The target is acylphosphatase (acyP) from Lacticaseibacillus paracasei.

Target sequence: MVKLAKQIVVRGRVQGVGFRWATKMIADNLDISGTIENRSDGSVFIQAAGEPLNLAKFVAKVKAGPNPYANVSTYEEQPLEDVPNFRGFQVTG

Starting nanobody, numbered sequentially rather than by an antibody scheme: QVQLVESGGGVVQPGRSLRLSCAASGFTFSSYEMGWYRQAPGKQRELVASISDSGGYTNYADSVKGRFTISRDNSKNTMYLQMNSLKPEDTAVYYCARDLFYSEPGYSDYWGQGTQVTVSS

This is the structural model for those sequences.
């Protein structure tokens, strides 16, 4: 099974709006593993790994805002070369 | 299990203030973003204010900006809504909610029982 992994940073109306838990629900439904955390600068940091098609769907849903209250104004990603052994998708901070 | 208990509602005159409290138990409160919703008779439930798990980021509906203040005390597992300059259109049942703003099949929201706020001259 080929997996890809990405680091993602999103900014906008992304904290205090249920972003992390809505994103976890999407990740669990798409069999995406990784982590998500709020950063002190107001951004949300994500590490996500999964099959290429499902990861692409996950990214599209994150960019669109995972719930009606979120608004993603900037989206940045980088590939992860070495995929950590994530246990499901976890809200870490 | 997960419990959210609202208090602090009442009947007040326009221009007055109320402070709502939401006591939470049955989950790690400090890990969840929280919100206040309201529902007036014959209307859909609407988000009034929300707050990040640390309390550092807050959001407000336009209709309450500058008048309402959401806060939380994670050491007491309690969220608050300070409602100043109350107007008749603020009349509603107010609910506190855990960070479950999103609905999908198999996903559930956790809501309190609600507390009535009535603003009437």
């Amino acid at each position: 099974m080929v997996k890809l992994a990405k680091q993602i940073v999103v900014r906008g109306r992304v904290q205090g709006v249920g972003f992390r838990w809505a994103t976890k629900m999407i990740a669990d439904n798409l069999d995406i593993s990784g982590t998500i955390e709020n950063r002190s600068d107001g951004s949300v940091f994500i590490q996500a790994a999964g099959e290429p098609l499902n990861l692409a769907k996950f990214v599209a849903k994150v960019k669109a805002g995972p719930n009606p209250y979120a608004n993603v104004s900037t989206y940045e990603e980088q590939p992860l070369e070495d995929v950590p052994n994530f246990r499901g998708f976890q809200v870490t901070g | 299990q997960v419990q959210l208990v609202e208090s602090g509602g009442g009947v007040v005159q326009p221009g007055r203030s109320l402070r709502l409290s939401c006591a939470a138990s049955g989950f790690t409160f400090s890990s969840y973003e929280m919100g206040w919703y309201r529902q007036a008779p014959g209307k859909q439930r609407e988000l009034v204010a929300s707050i990040s798990d640390s309390g550092g980021y807050t959001n407000y509906a336009d209709s309450v900006k500058g008048r309402f203040t959401i806060s939380r005390d994670n050491s007491k597992n309690t969220m608050y809504l300070q409602m100043n300059s109350l107007k008749p259109e603020d009349t509603a049942v107010y609910y506190c909610a855990r960070d479950l703003f999103y609905s999908e099949p198999g996903y559930s929201d956790y809501w309190g029982q609600g507390t009535q706020v009535t603003v009437s001259s």

All structures here are models, so every effect on binding is a prediction and not a measurement.

What happens when the binder takes two substitutions, serine 50 to histidine and tyrosine 102 to tryptophan? Ser50, in CDR2, hydrogen-bonds to the backbone of target Gly16, while Tyr102, in CDR3, rests against target Ala22, Met25 and Asn67. Computed binding goes down, and the starting design remains the incumbent, the best so far. The variant has no reliable docked position. A larger ring may not fit, but either substitution could be responsible.

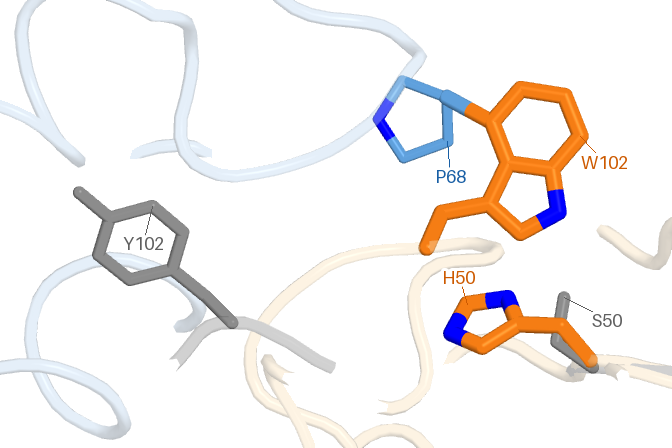
Serine 50 to histidine and tyrosine 102 to tryptophan, with the old binder overlaid on the new pose, old side chains gray, new ones orange and target Pro68 blue. Here and below, any dashes link polar atoms that lie close in one sampled model; the text follows the consensus of the predictions, so the two can differ.

How does the binder's CDR1 respond to serine 31 to leucine and tyrosine 32 to valine? Ser31 grazes target Arg20 and Trp21, and Tyr32 leans on that tryptophan. The pair is expected to hurt and is dropped. The model cannot place this variant with confidence, though valine plausibly lacks the reach to cover the tryptophan ring.

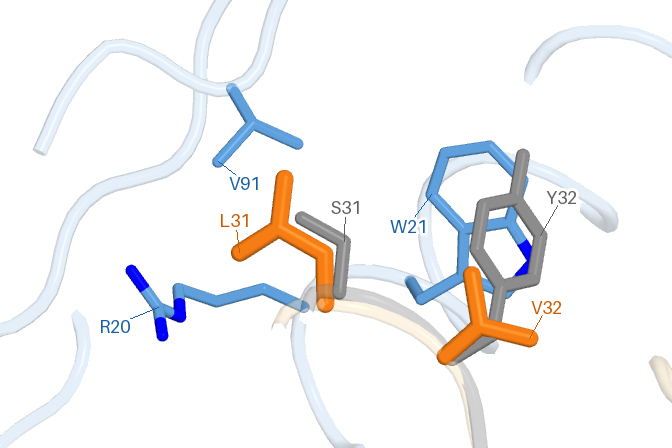
Serine 31 to leucine and tyrosine 32 to valine, with the old binder overlaid on the new pose near target Arg20, Trp21 and Val91.

What about changing the binder's glutamate 33 to aspartate and arginine 98 to alanine? Glu33 hydrogen-bonds to target Asn38 and the backbone of Gly16, Val17 and Gly18, and forms a salt bridge with Arg20. Binder Arg98 has no lasting contact. Computed binding goes up, making this the incumbent.

Asp33 keeps the backbone bonds and salt bridge, gives up target Asn38 and sits closer against Gly18. The backbone of binder Ser31 also gains a bond to target Arg20. Backbone NH groups make good partners for a carboxylate, and the shorter acid may seat this loop more snugly, although the two substitutions are not tested apart.

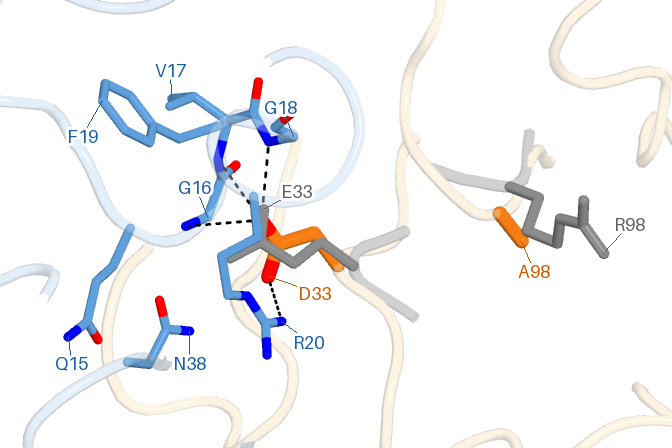
Glutamate 33 to aspartate and arginine 98 to alanine, with target Gln15 through Arg20 and Asn38.

Does it matter if the binder's CDR3 takes alanine 98 to lysine, leucine 100 to phenylalanine and phenylalanine 101 to threonine? Ala98 has no steady partner, Leu100 lies against target Val17, and Phe101 skims target Gly18. Computed binding holds about level, so the incumbent stays. Phe100 spreads over target Val17, Gly18 and Tyr69, and Thr101 meets target Trp21, but binder Tyr32 leaves that tryptophan. The gains and losses may cancel.

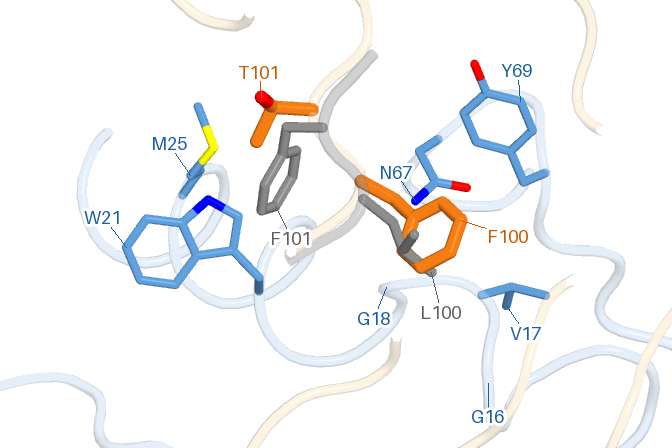
Leucine 100 to phenylalanine and phenylalanine 101 to threonine, with target residues including Val17, Trp21 and Tyr69.

What follows from aspartate 53 to leucine in the binder's CDR2? Asp53 forms a salt bridge with target Arg20 and a hydrogen bond with target Asn38. Computed binding drops sharply, and the substitution is discarded. No trustworthy pose emerges, but leucine can make neither interaction, which suggests that this polar patch needs its acidic partner.

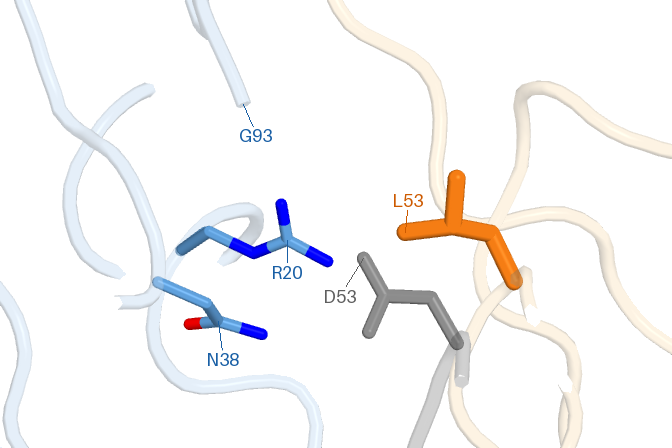
Aspartate 53 to leucine, with target Arg20, Asn38 and Gly93.

Neither Ser54 nor Ala98 of the binder steadily touches the target, so what comes of serine 54 to arginine with alanine 98 to lysine? Together they are expected to help, and both enter the incumbent. The new side chains also lack steady contacts. Elsewhere, target Tyr69 gains a hydrogen bond from binder Tyr37 and packing from binder Leu100, while binder Asp53 loses its bond to target Asn38. The effect seems indirect, perhaps a shift in how the loops sit.

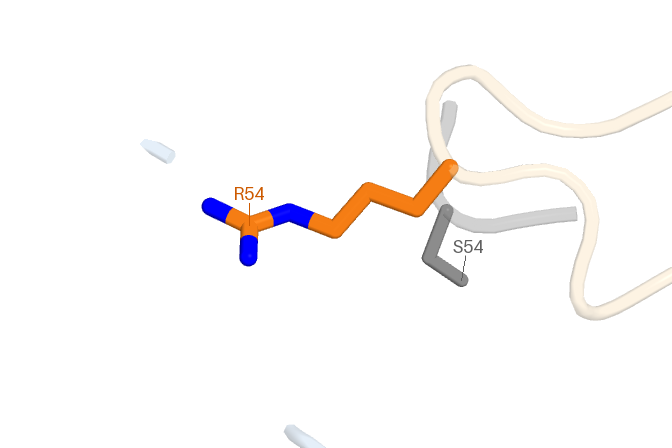
Serine 54 to arginine, with no target residue near enough to draw.

How does phenylalanine 101 to threonine fare alone, given that this binder ring now only brushes target Tyr69? Computed binding is essentially unchanged, and phenylalanine stays. Thr101 hydrogen-bonds to that tyrosine through its own backbone, so the ring appears dispensable.

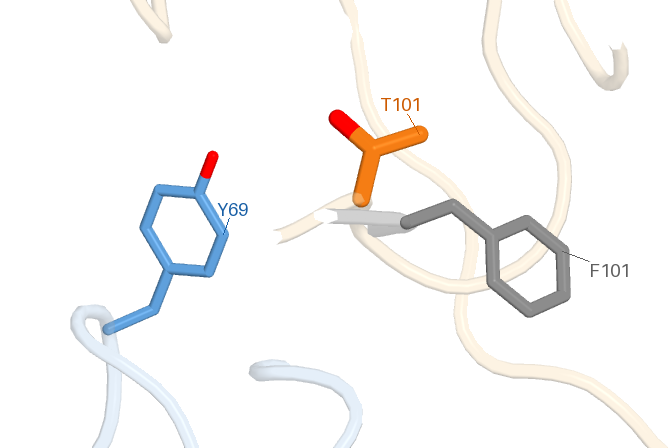
Phenylalanine 101 to threonine, beside target Tyr69.

What if the binder combines serine 31 to threonine, serine 52 to threonine and arginine 54 to serine? The Ser31 backbone bonds to target Trp21, Ser52 lightly touches target Gln15 and Gly16, and Arg54 has no steady partner. This round is expected to hurt badly, and the incumbent stands.

Thr31 keeps the backbone bond, and Thr52 presses on target Gln15 and Gly16. Meanwhile binder Tyr57 loses target Gly42, and binder Leu47 loses target Tyr69. The added methyl at position 52 may wedge the surfaces apart, though this round cannot isolate it.

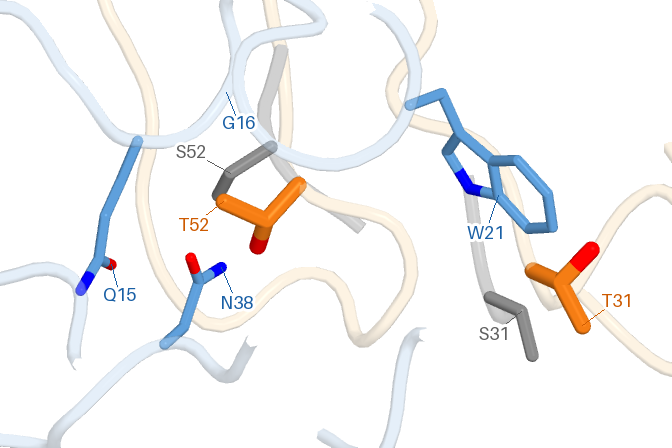
Serine 52 to threonine and serine 31 to threonine, with target Gln15, Gly16, Trp21 and Asn38.

Where does pairing arginine 54 to serine with phenylalanine 101 to threonine lead? In the binder, Arg54 still lacks a partner and Phe101 just reaches target Tyr69. Computed binding rises, and both substitutions are carried forward. Ser54 makes no steady contact, while the Thr101 backbone bonds to that tyrosine.

Since threonine alone was neutral, serine or the combination seems to matter, for reasons the contacts do not reveal. This incumbent also differs from the fourth round's variant only at position 100, which suggests that leucine suits that spot better than phenylalanine.

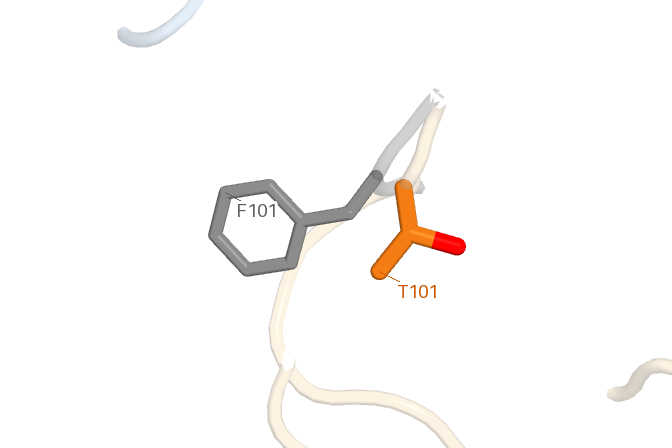
Phenylalanine 101 to threonine, with no target residue close enough to appear.

What is the effect of serine 31 to arginine, threonine 101 to phenylalanine and tyrosine 102 to proline in the binder? Ser31 grazes target Arg20 and Trp21, Thr101 bonds to target Tyr69, and Tyr102 covers target Ala22, Asn67 and Pro68. Little change in binding is predicted, and nothing is kept. Arg31 bonds to the backbone of target Val91, Phe101 settles on target Trp21 and Met25, and Pro102 retains only target Pro68. The new contacts may offset the missing tyrosine.

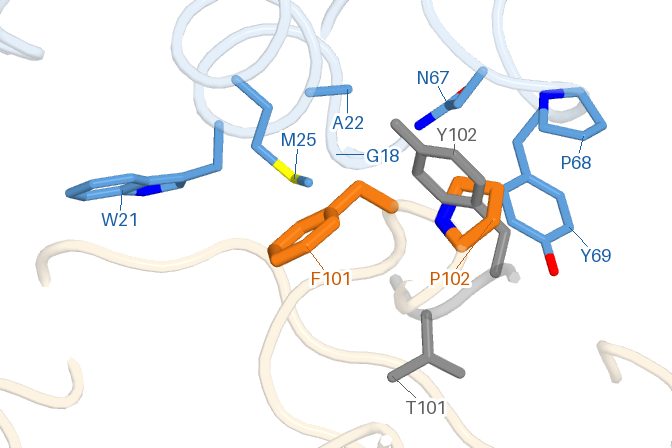
Tyrosine 102 to proline and threonine 101 to phenylalanine, with target residues including Trp21, Met25 and Pro68.

How do serine 54 to arginine and tyrosine 107 to tryptophan play out? Binder Ser54 has no lasting contact, and binder Tyr107 sits on target Met25. Computed binding hardly moves, leaving the incumbent in place. Trp107 spans Trp21, Ala22 and Met25 on the target's helix, but binder Leu100 and Thr101 release target Tyr69, possibly an even trade.

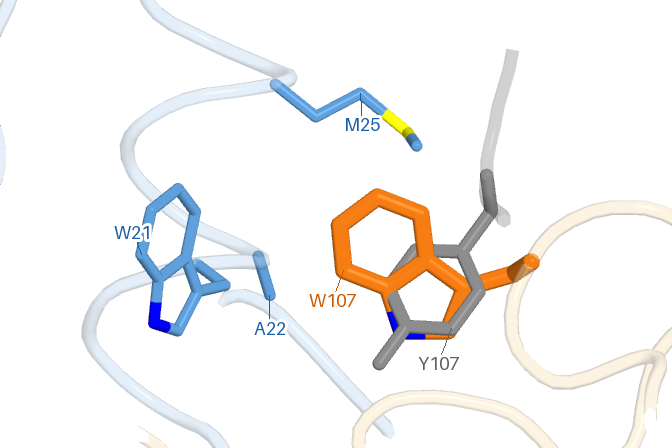
Tyrosine 107 to tryptophan, with target Trp21, Ala22 and Met25.

What does serine 31 to arginine do by itself, where the binder only skims target Arg20 and Trp21? It is expected neither to help nor to hurt, so serine remains. Arg31 bonds to target Trp21 and the Val91 backbone, while binder Thr101 loses its bond to target Tyr69. Bonds at the rim may be worth little because water competes for them.

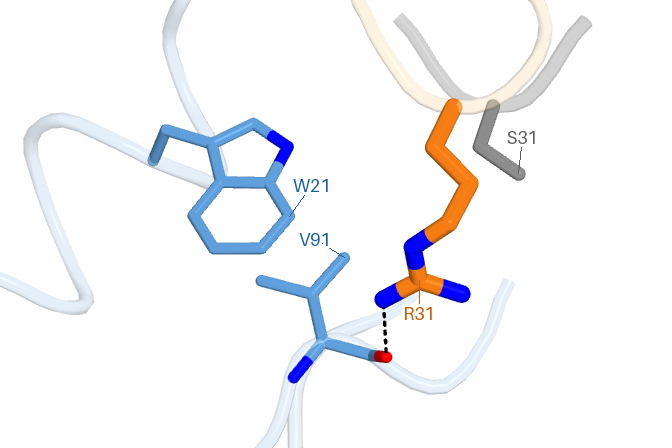
Serine 31 to arginine, with target Trp21 and Val91.

And if the binder takes serine 31 to arginine along with threonine 101 to tyrosine and serine 103 to proline? Ser31 brushes target Arg20 and Trp21, Thr101 bonds to target Tyr69, and Ser103 has no steady partner. Computed binding stays roughly flat, and the incumbent holds. Arg31 again reaches target Trp21 and Val91, Tyr101 lies on target Tyr69, and Pro103 grazes target Pro68. Binder Asp33 loses its bond to target Gly16, which may cancel those gains.

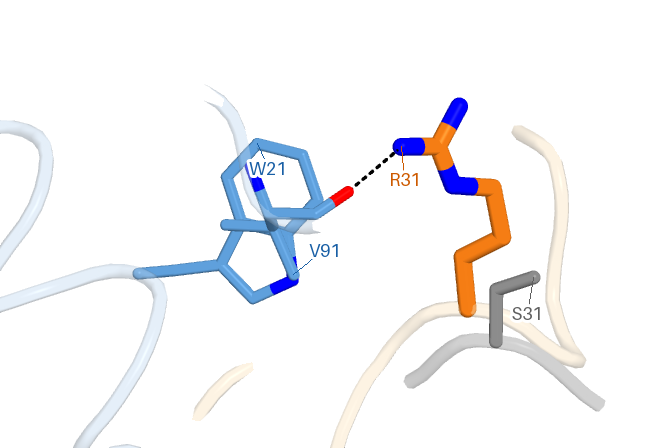
Serine 31 to arginine in this combination, beside target Trp21 and Val91.

What results from isoleucine 51 to asparagine, at a binder position that scarcely meets target Gly16? Computed binding goes down, so isoleucine is retained. Asn51 touches the target just as lightly, yet binder Tyr37, Leu100 and Thr101 all lose interactions with target Tyr69. Isoleucine probably supports the nanobody's fold in a way a polar side chain cannot.

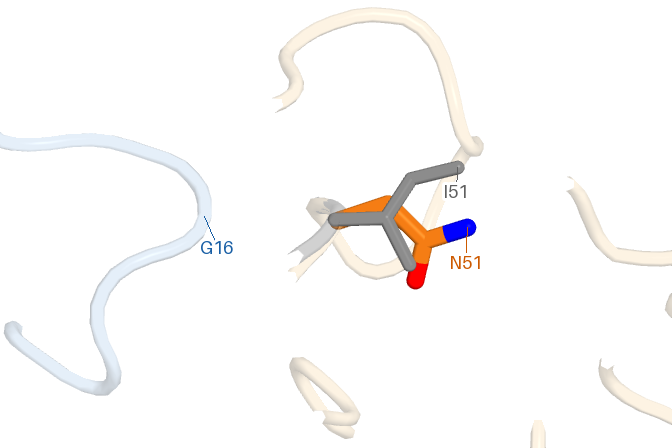
Isoleucine 51 to asparagine, near target Gly16.

The best design overall comes from the ninth round, with the net substitutions glutamate 33 to aspartate, arginine 98 to lysine and phenylalanine 101 to threonine. Its computed binding is far above that of the start, and its interface is modelled with moderate confidence.

Final sequence: QVQLVESGGGVVQPGRSLRLSCAASGFTFSSYDMGWYRQAPGKQRELVASISDSGGYTNYADSVKGRFTISRDNSKNTMYLQMNSLKPEDTAVYYCAKDLTYSEPGYSDYWGQGTQVTVSS

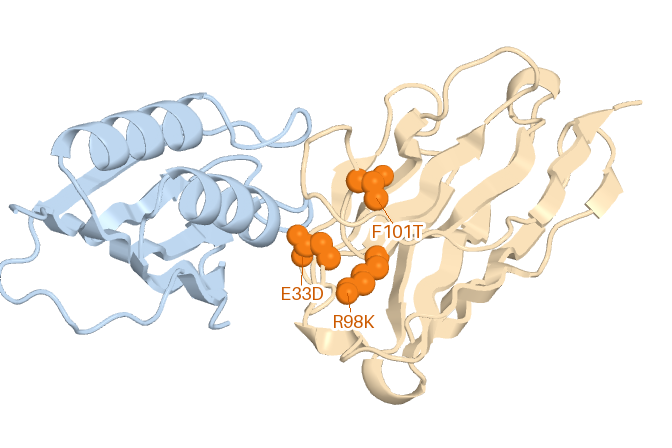
The whole final complex, with the target pale blue, the binder pale orange and side chains that differ from the start as orange spheres.

The predictions favor a binder with acids at positions 33 and 53. Both pair with target Arg20, and Asp33 also holds the target backbone from Gly16 to Gly18. Nearby, they favor small serines at 50 and 52, a hydrophobic residue at 51, and Tyr57 against target Gln15 and Gly42. Binder aromatics at 32, 102 and 107 cover the target helix at Trp21, Ala22 and Met25, while binder Tyr37, Leu47, Leu100 and the Thr101 backbone gather around target Tyr69.

Binder positions 31 and 101 tolerate variety, but their extra contacts do not reliably raise computed binding. The models argue against removing the acid at 53 or making 51 polar and, less certainly, against adding bulk at 50 or 52 or losing the ring at 32.